Substitutions in a minibinder against a cyanobacterial SPOR domain-containing protein

The target is a SPOR domain-containing protein from Cyanophyceae.

Target sequence: MTYSERLYPWAIIRLLPRMQRVVVGRYRNRSDAEGHLKALKRLMPDGKFVIIFDLPEPMNQEAEGSEE

Starting minibinder sequence: GPSPAETLARLLRIVRRDRREAERRPIRSPPADEVFDDMDAALEEKLEAIKTMSPAEQRRIARQARINFRELRRVLAVLIARQ

This is the structural model for those sequences.
Amino acid sequence: MTYSERLYPWAIIRLLPRMQRVVVGRYRNRSDAEGHLKALKRLMPDGKFVIIFDLPEPMNQEAEGSEE
Amino acid sequence: GPSPAETLARLLRIVRRDRREAERRPIRSPPADEVFDDMDAALEEKLEAIKTMSPAEQRRIARQARINFRELRRVLAVLIARQ
Repeated sequence: MTYSERLYPWAIIRLLPRMQRVVVGRYRNRSDAEGHLKALKRLMPDGKFVIIFDLPEPMNQEAEGSEE
Repeated sequence: GPSPAETLARLLRIVRRDRREAERRPIRSPPADEVFDDMDAALEEKLEAIKTMSPAEQRRIARQARINFRELRRVLAVLIARQ
């Protein structure tokens, strides 16, 4: 079973008021994330976007239950 | 255990402590500064808002704040470490 958010560790995060955040997209390398960020800022110039290197770790809940 | 107000106040103290620590670095991270600003303002707003809420809603606000706080600290760690 191989899906991997781990293969796409570069994430664009949109920061929203009141301590909220949304993952907008994940990419394999930084230059891909930066290219998409440029496009996002043109479409949404008032949006607050940041690129981070983020490897999510599904904890517990059960990565195990869906081994298919 | 701690009340919703005590929970929010503790989160705010941690934000302010972490901000002071980050400000000691020779290079600032403007995106991290923005996250710190938002967290501080949001927690102060929640502390005021819960004064007129039911106990159940206060607990909901504090629980959601703890969840969001934890995730934003991960974002901050990455932003501060990034060069």

All structures and binding effects described here are predicted by computation rather than measured in a laboratory.

The first mutant puts G1S+L72Y into the starting design, our initial template. Gly1 lies in a loop with no steady target contact, while Leu72, on helix 3, rests against the target's Met19 and Arg21. Predicted affinity is lower, and no reliable bound pose emerges. Tyrosine may be too bulky or polar for the leucine's place, though the two substitutions are not separated.

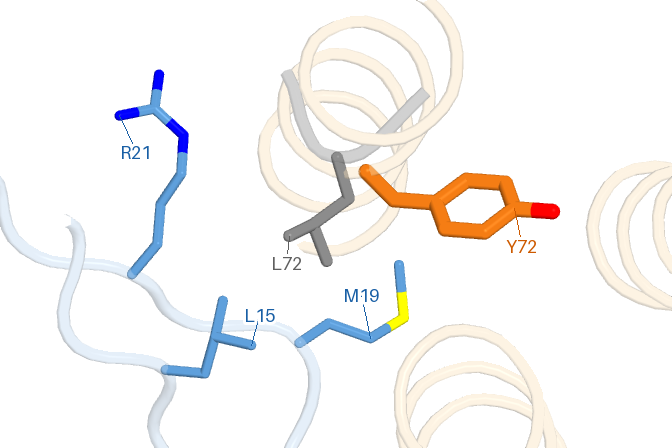
L72Y laid onto the template's pose near target Leu15, Met19 and Arg21, with the old side chain gray, the new one orange and target residues blue. The close-ups each come from a single predicted structure, whose polar contacts are dashed; the text goes by what most predictions agree on, which may be fewer bonds.

L43Y changes a helix 2 leucine that also leans on the target's Met19. This mutant has lower predicted affinity than the template and cannot be placed with confidence. A compact aliphatic side chain probably fits beside the methionine better than a long, rigid phenol.

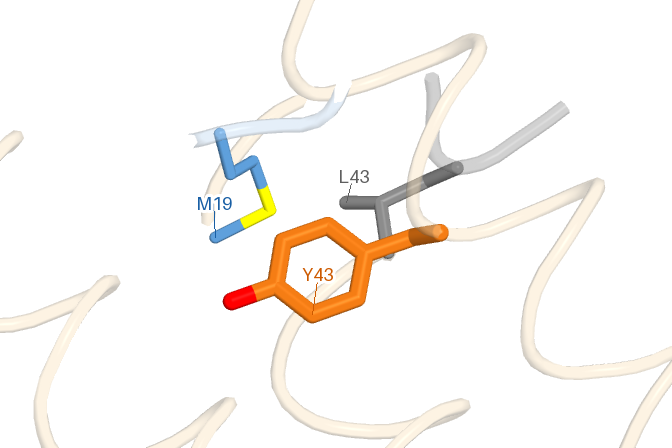
L43Y beside target Met19.

L72G+R82E alters two helix 3 residues: the leucine against target Met19 and Arg21, and an arginine close to the like charge of target Arg30. Predicted affinity falls, with no dependable pose to inspect. Glycine strips away a hydrophobic side chain and tends to loosen helices, which could outweigh any relief from reversing the charge, but the pair alone cannot settle that.

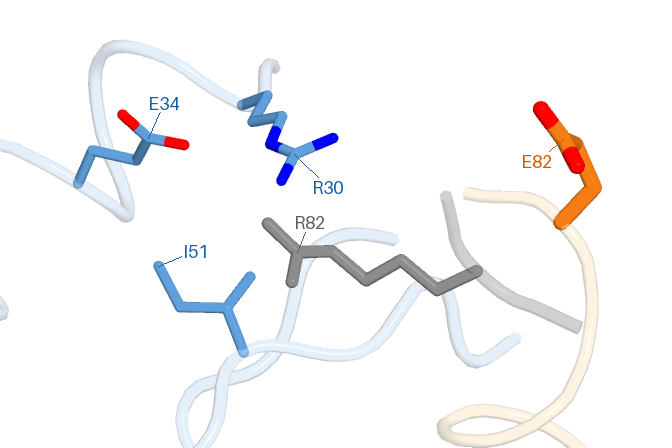
R82E laid onto the template's pose, with target Arg30, Glu34 and Ile51.

A65R replaces a helix 3 alanine that only grazes the target's Met19. The result is lower predicted affinity and an uncertain binding mode. So slight a contact explains little, although arginine's length or charge may be hard to accommodate here.

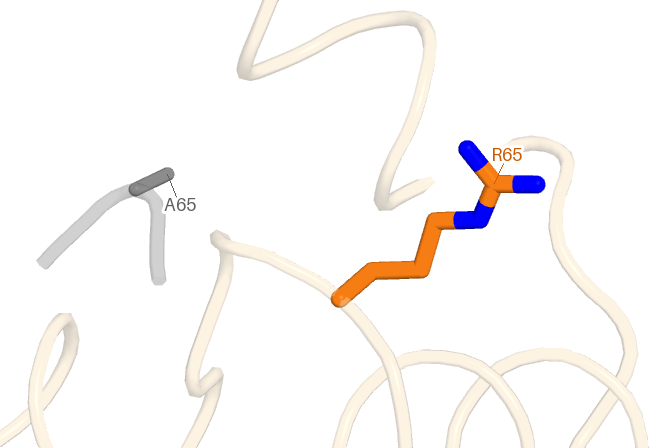
A65R on the template's pose, with no target residue close enough to draw.

Next comes D38G+E71P. Asp38, on helix 2, touches target Pro17 and hydrogen-bonds to the backbone of Arg18 and Met19, while Glu71, on helix 3, lies against target Arg21 in a salt bridge. Predicted affinity is lower, and the complex has no well-defined arrangement. Either change could be responsible, since glycine removes the carboxylate that holds the target loop and proline is likely to distort helix 3.

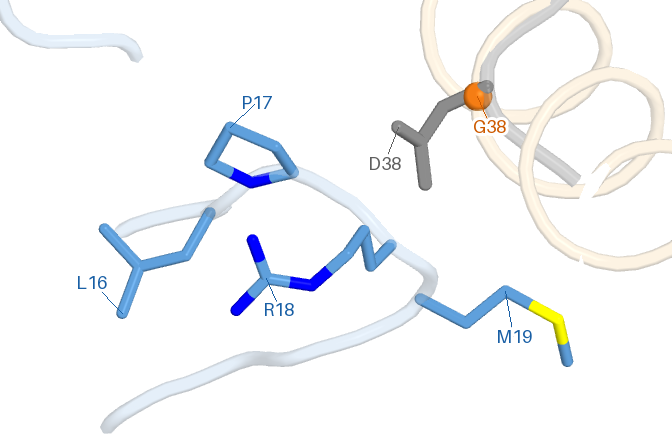
D38G overlaid on the template's pose beside target Leu16, Pro17, Arg18 and Met19.

A42G takes a methyl group from helix 2, where Ala42 nestles against the target's Arg18 and Met19. That lowers predicted affinity and leaves no convincing pose. The methyl probably fills a small space against the loop, and alanine also supports a helix better than glycine does.

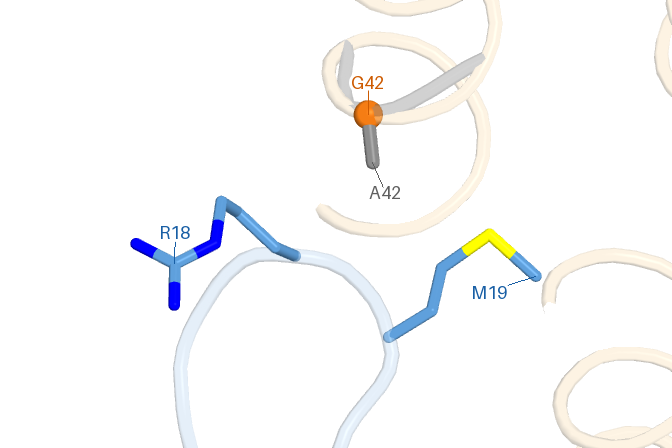
A42G on the template's pose, facing target Arg18 and Met19.

R82E on its own reverses the binder charge that sits near target Arg30. Predicted affinity is higher, and this mutant becomes the template. Glu82 makes only glancing contact with Arg30 in this model, so the gain likely comes from exchanging repulsion for a loose attraction. It also points to L72G as the damaging half of the earlier pair.

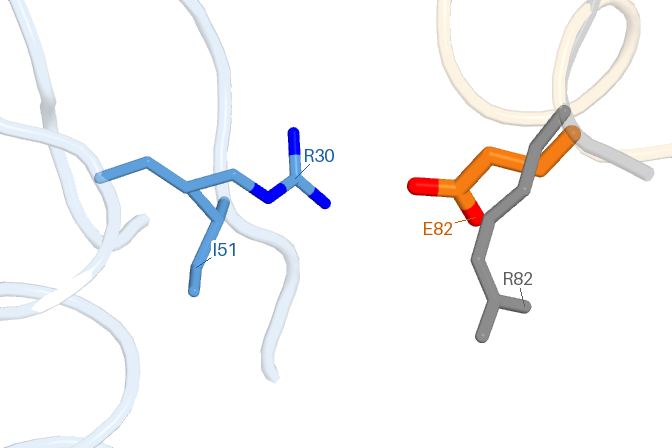
R82E near target Arg30 and Ile51, with the previous binder laid onto the new pose.

With Glu82 carried forward, N68V replaces a helix 3 asparagine that both touches target Met19 and hydrogen-bonds to its backbone. Predicted affinity is far lower, and the binder finds no trustworthy position. Valine's side chain cannot form hydrogen bonds, and its branched shape may sit poorly in this helix.

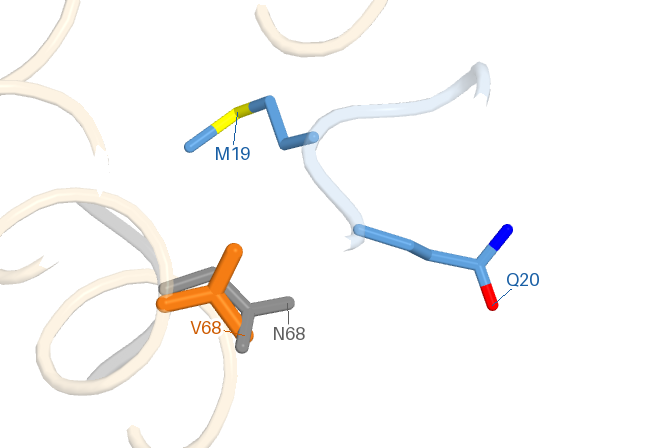
N68V superposed on the template's pose by target Met19 and Gln20.

N68Y puts an aromatic ring in place of the same asparagine at target Met19. Here too predicted affinity drops far below the template's, without a credible pose. Tyrosine can form hydrogen bonds, but much farther from the helix, so the two mutants together suggest a need for a short polar side chain.

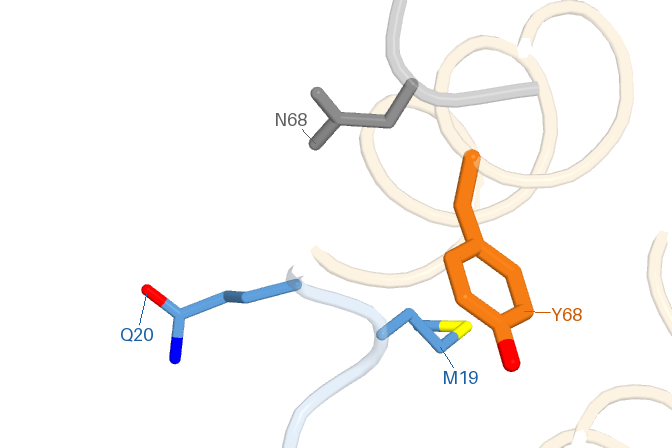
N68Y with target Met19 and Gln20.

F69R+R73W changes Phe69, a helix 3 residue lying against target Met19, and Arg73, which has no lasting target contact. The pair gives much lower predicted affinity and no secure placement. A charge among the hydrophobic groups around Met19 is a plausible cause, but the bulky tryptophan may contribute.

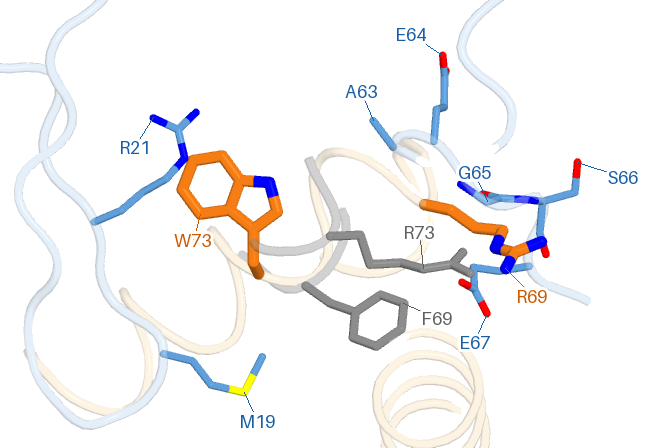
F69R+R73W on the template's pose, with target Met19, Arg21 and Ala63 through Glu67.

A42W returns to the helix 2 alanine beside target Arg18 and Met19. Predicted affinity comes out lower. The tryptophan still contacts both residues, so lost partners do not explain the result. Since glycine also fares worse than alanine here, I suspect the space suits a small side chain.

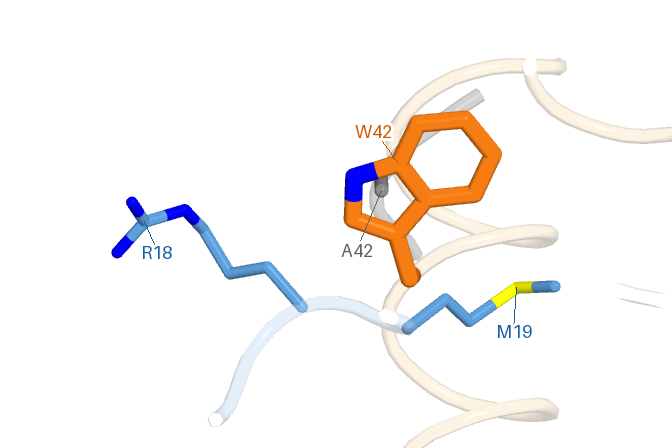
A42W against target Arg18 and Met19.

On helix 1, L11Y replaces a leucine with no consistent target contact. Predicted affinity is about the same, and the template stays. Tyr11 does not engage the target either, and although the binder's Asn68 loses its packing against target Met19, there is no evident net cost.

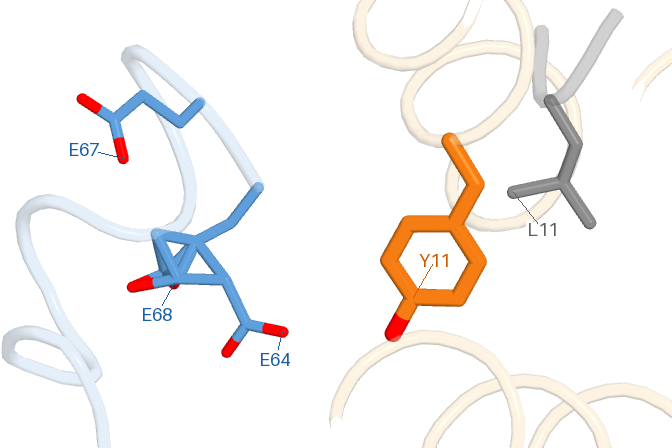
L11Y with target Glu64, Glu67 and Glu68.

L72F+R73M revisits helix 3, where Leu72 contacts target Met19 in the current template and Arg73 has no steady partner on the target. Predicted affinity is far lower, with the bound arrangement unresolved. Mutants carrying tyrosine, glycine or phenylalanine at position 72 all lose ground, which suggests that leucine's size and shape matter, although each includes a second substitution.

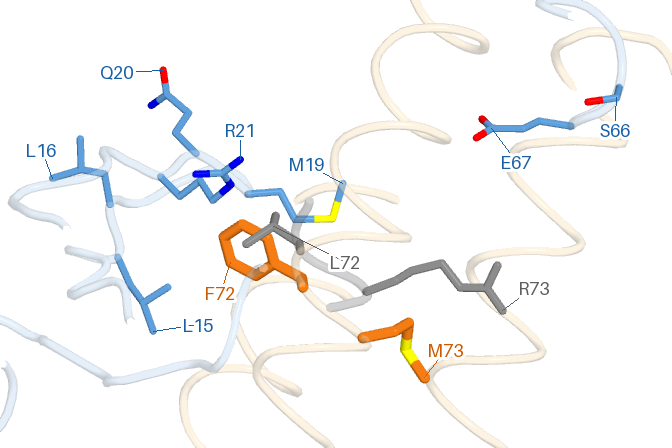
L72F+R73M with target Leu15, Leu16, Met19, Gln20, Arg21, Ser66 and Glu67.

I14M+V75L combines a change at helix 1's Ile14, which makes no steady target contact, with one at helix 3's Val75, which sits on the target's strand residues Leu15 and Val50. Predicted affinity is essentially unchanged, so neither is kept. The pose shifts and Leu75 meets target Ile52 instead. The binder's Pro31, Val35 and Leu72 pick up target Val50, Leu15 and Arg21 respectively, while its Glu71 stops packing against Arg21. These exchanges appear to cancel.

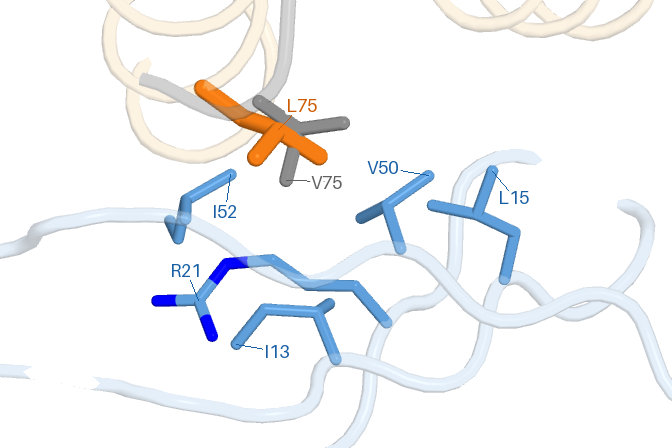
V75L among target Ile13, Leu15, Arg21, Val50 and Ile52.

E71F swaps the helix 3 glutamate lying against target Arg21 for an aromatic residue. Predicted affinity is far higher, and Phe71 joins Glu82 in the template. The ring keeps contact with Arg21 and also reaches target Ile13 and Ile52. Elsewhere, the binder's Asn68 gains a hydrogen bond to Arg21, and its Val78 loses contact with Ile52. The two isoleucines and the arginine's aliphatic stem probably form a largely nonpolar patch, better covered by a ring than by a carboxylate, even though that carboxylate makes a salt bridge in the starting design.

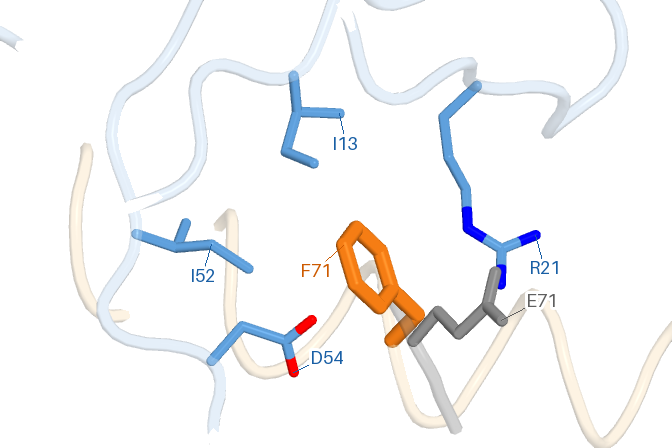
E71F with target Ile13, Arg21, Ile52 and Asp54.

In I67A+R74N, both on helix 3, the isoleucine being replaced just brushes target Arg21, while the arginine hydrogen-bonds to the backbone of target Phe53 and pairs with Asp54. This mutant's predicted affinity is lower. Asn74 retains the backbone bond and touches target Ile52 but loses the salt bridge, and Ala67 only skims target Arg21 and Glu68. The binder's Arg70 now pairs with Asp54, and its Phe69 gains packing against target Met19 as Asn68 loses it. Arg70 may be an imperfect substitute for Arg74, though the alanine could share the blame.

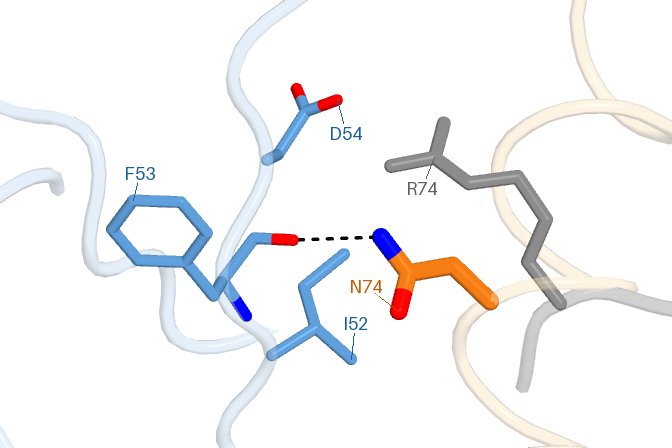
R74N beside target Ile52, Phe53 and Asp54.

P31L+R66H replaces Pro31 on helix 2, which has no stable target contact, and Arg66 on helix 3, which lies against target Glu68 in a salt bridge. Predicted affinity rises, and both substitutions enter the template. Leu31 settles against target Leu15 and Lys48, whereas His66 makes no steady contact. The binder's Ile14 and Glu34 gain contact with target Glu68 and Lys48 respectively, and its Asn68 gives up the hydrogen bond to the target's Met19 backbone, so that particular bond seems dispensable here. New hydrophobic packing by leucine plausibly outweighs the lost salt bridge, but neither substitution is tested alone.

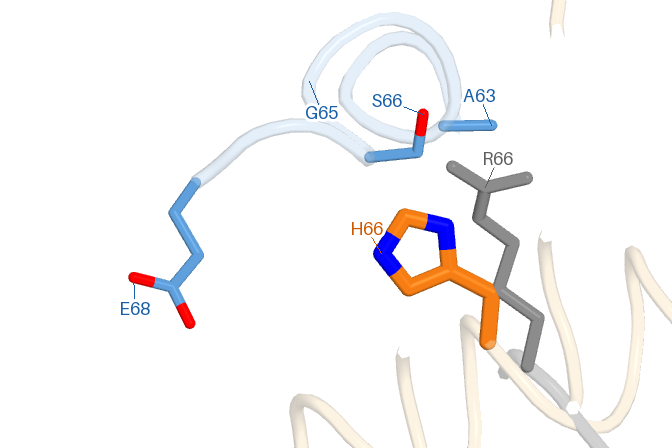
R66H with target Ala63, Gly65, Ser66 and Glu68.

The best design of the series is therefore P31L+R66H+E71F+R82E, with a confidently modelled interface and far higher predicted affinity than the start.

Its sequence is: GPSPAETLARLLRIVRRDRREAERRPIRSPLADEVFDDMDAALEEKLEAIKTMSPAEQRRIARQAHINFRFLRRVLAVLIAEQ

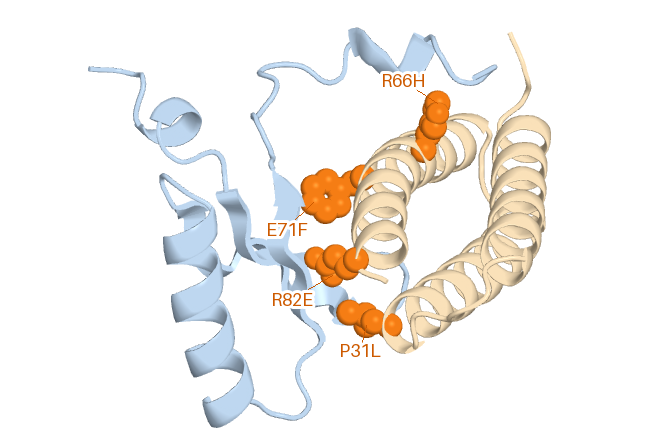
The whole final complex, with the target pale blue, the binder pale orange and side chains that differ from the start as orange spheres.

The predictions favor a binder that closely surrounds the target's Arg18 and Met19 loop. On the binder, Asp38 hydrogen-bonds to the loop backbone, Glu45 pairs with Arg18, and Met39, Ala42, Leu43 and Leu72 give Met19 a nonpolar surround. Position 42 does best with a small side chain, positions 43 and probably 72 with leucine, and position 68 with a short polar residue, the asparagine that touches Met19 and hydrogen-bonds to target Arg21.

Over the target's strands they favor hydrophobic cover, above all phenylalanine at binder position 71 against Ile13, Arg21 and Ile52. The binder's aliphatic Leu31, Val75 and Leu79 extend that cover across target Leu15, Lys48 and Val50. Around it the charges are complementary: binder Glu82 pairs with target Arg30 in the final model, as do Arg74 with Asp54, Glu34 with Lys48, and Arg10 and Arg17 with Glu68, though only the gain at position 82 is isolated.

They disfavor a positive charge facing target Arg30, and bulky aromatics or arginine introduced around Met19. Glycine or proline in place of helical contact residues also looks costly, and the existing snug fit around the target loop is best preserved.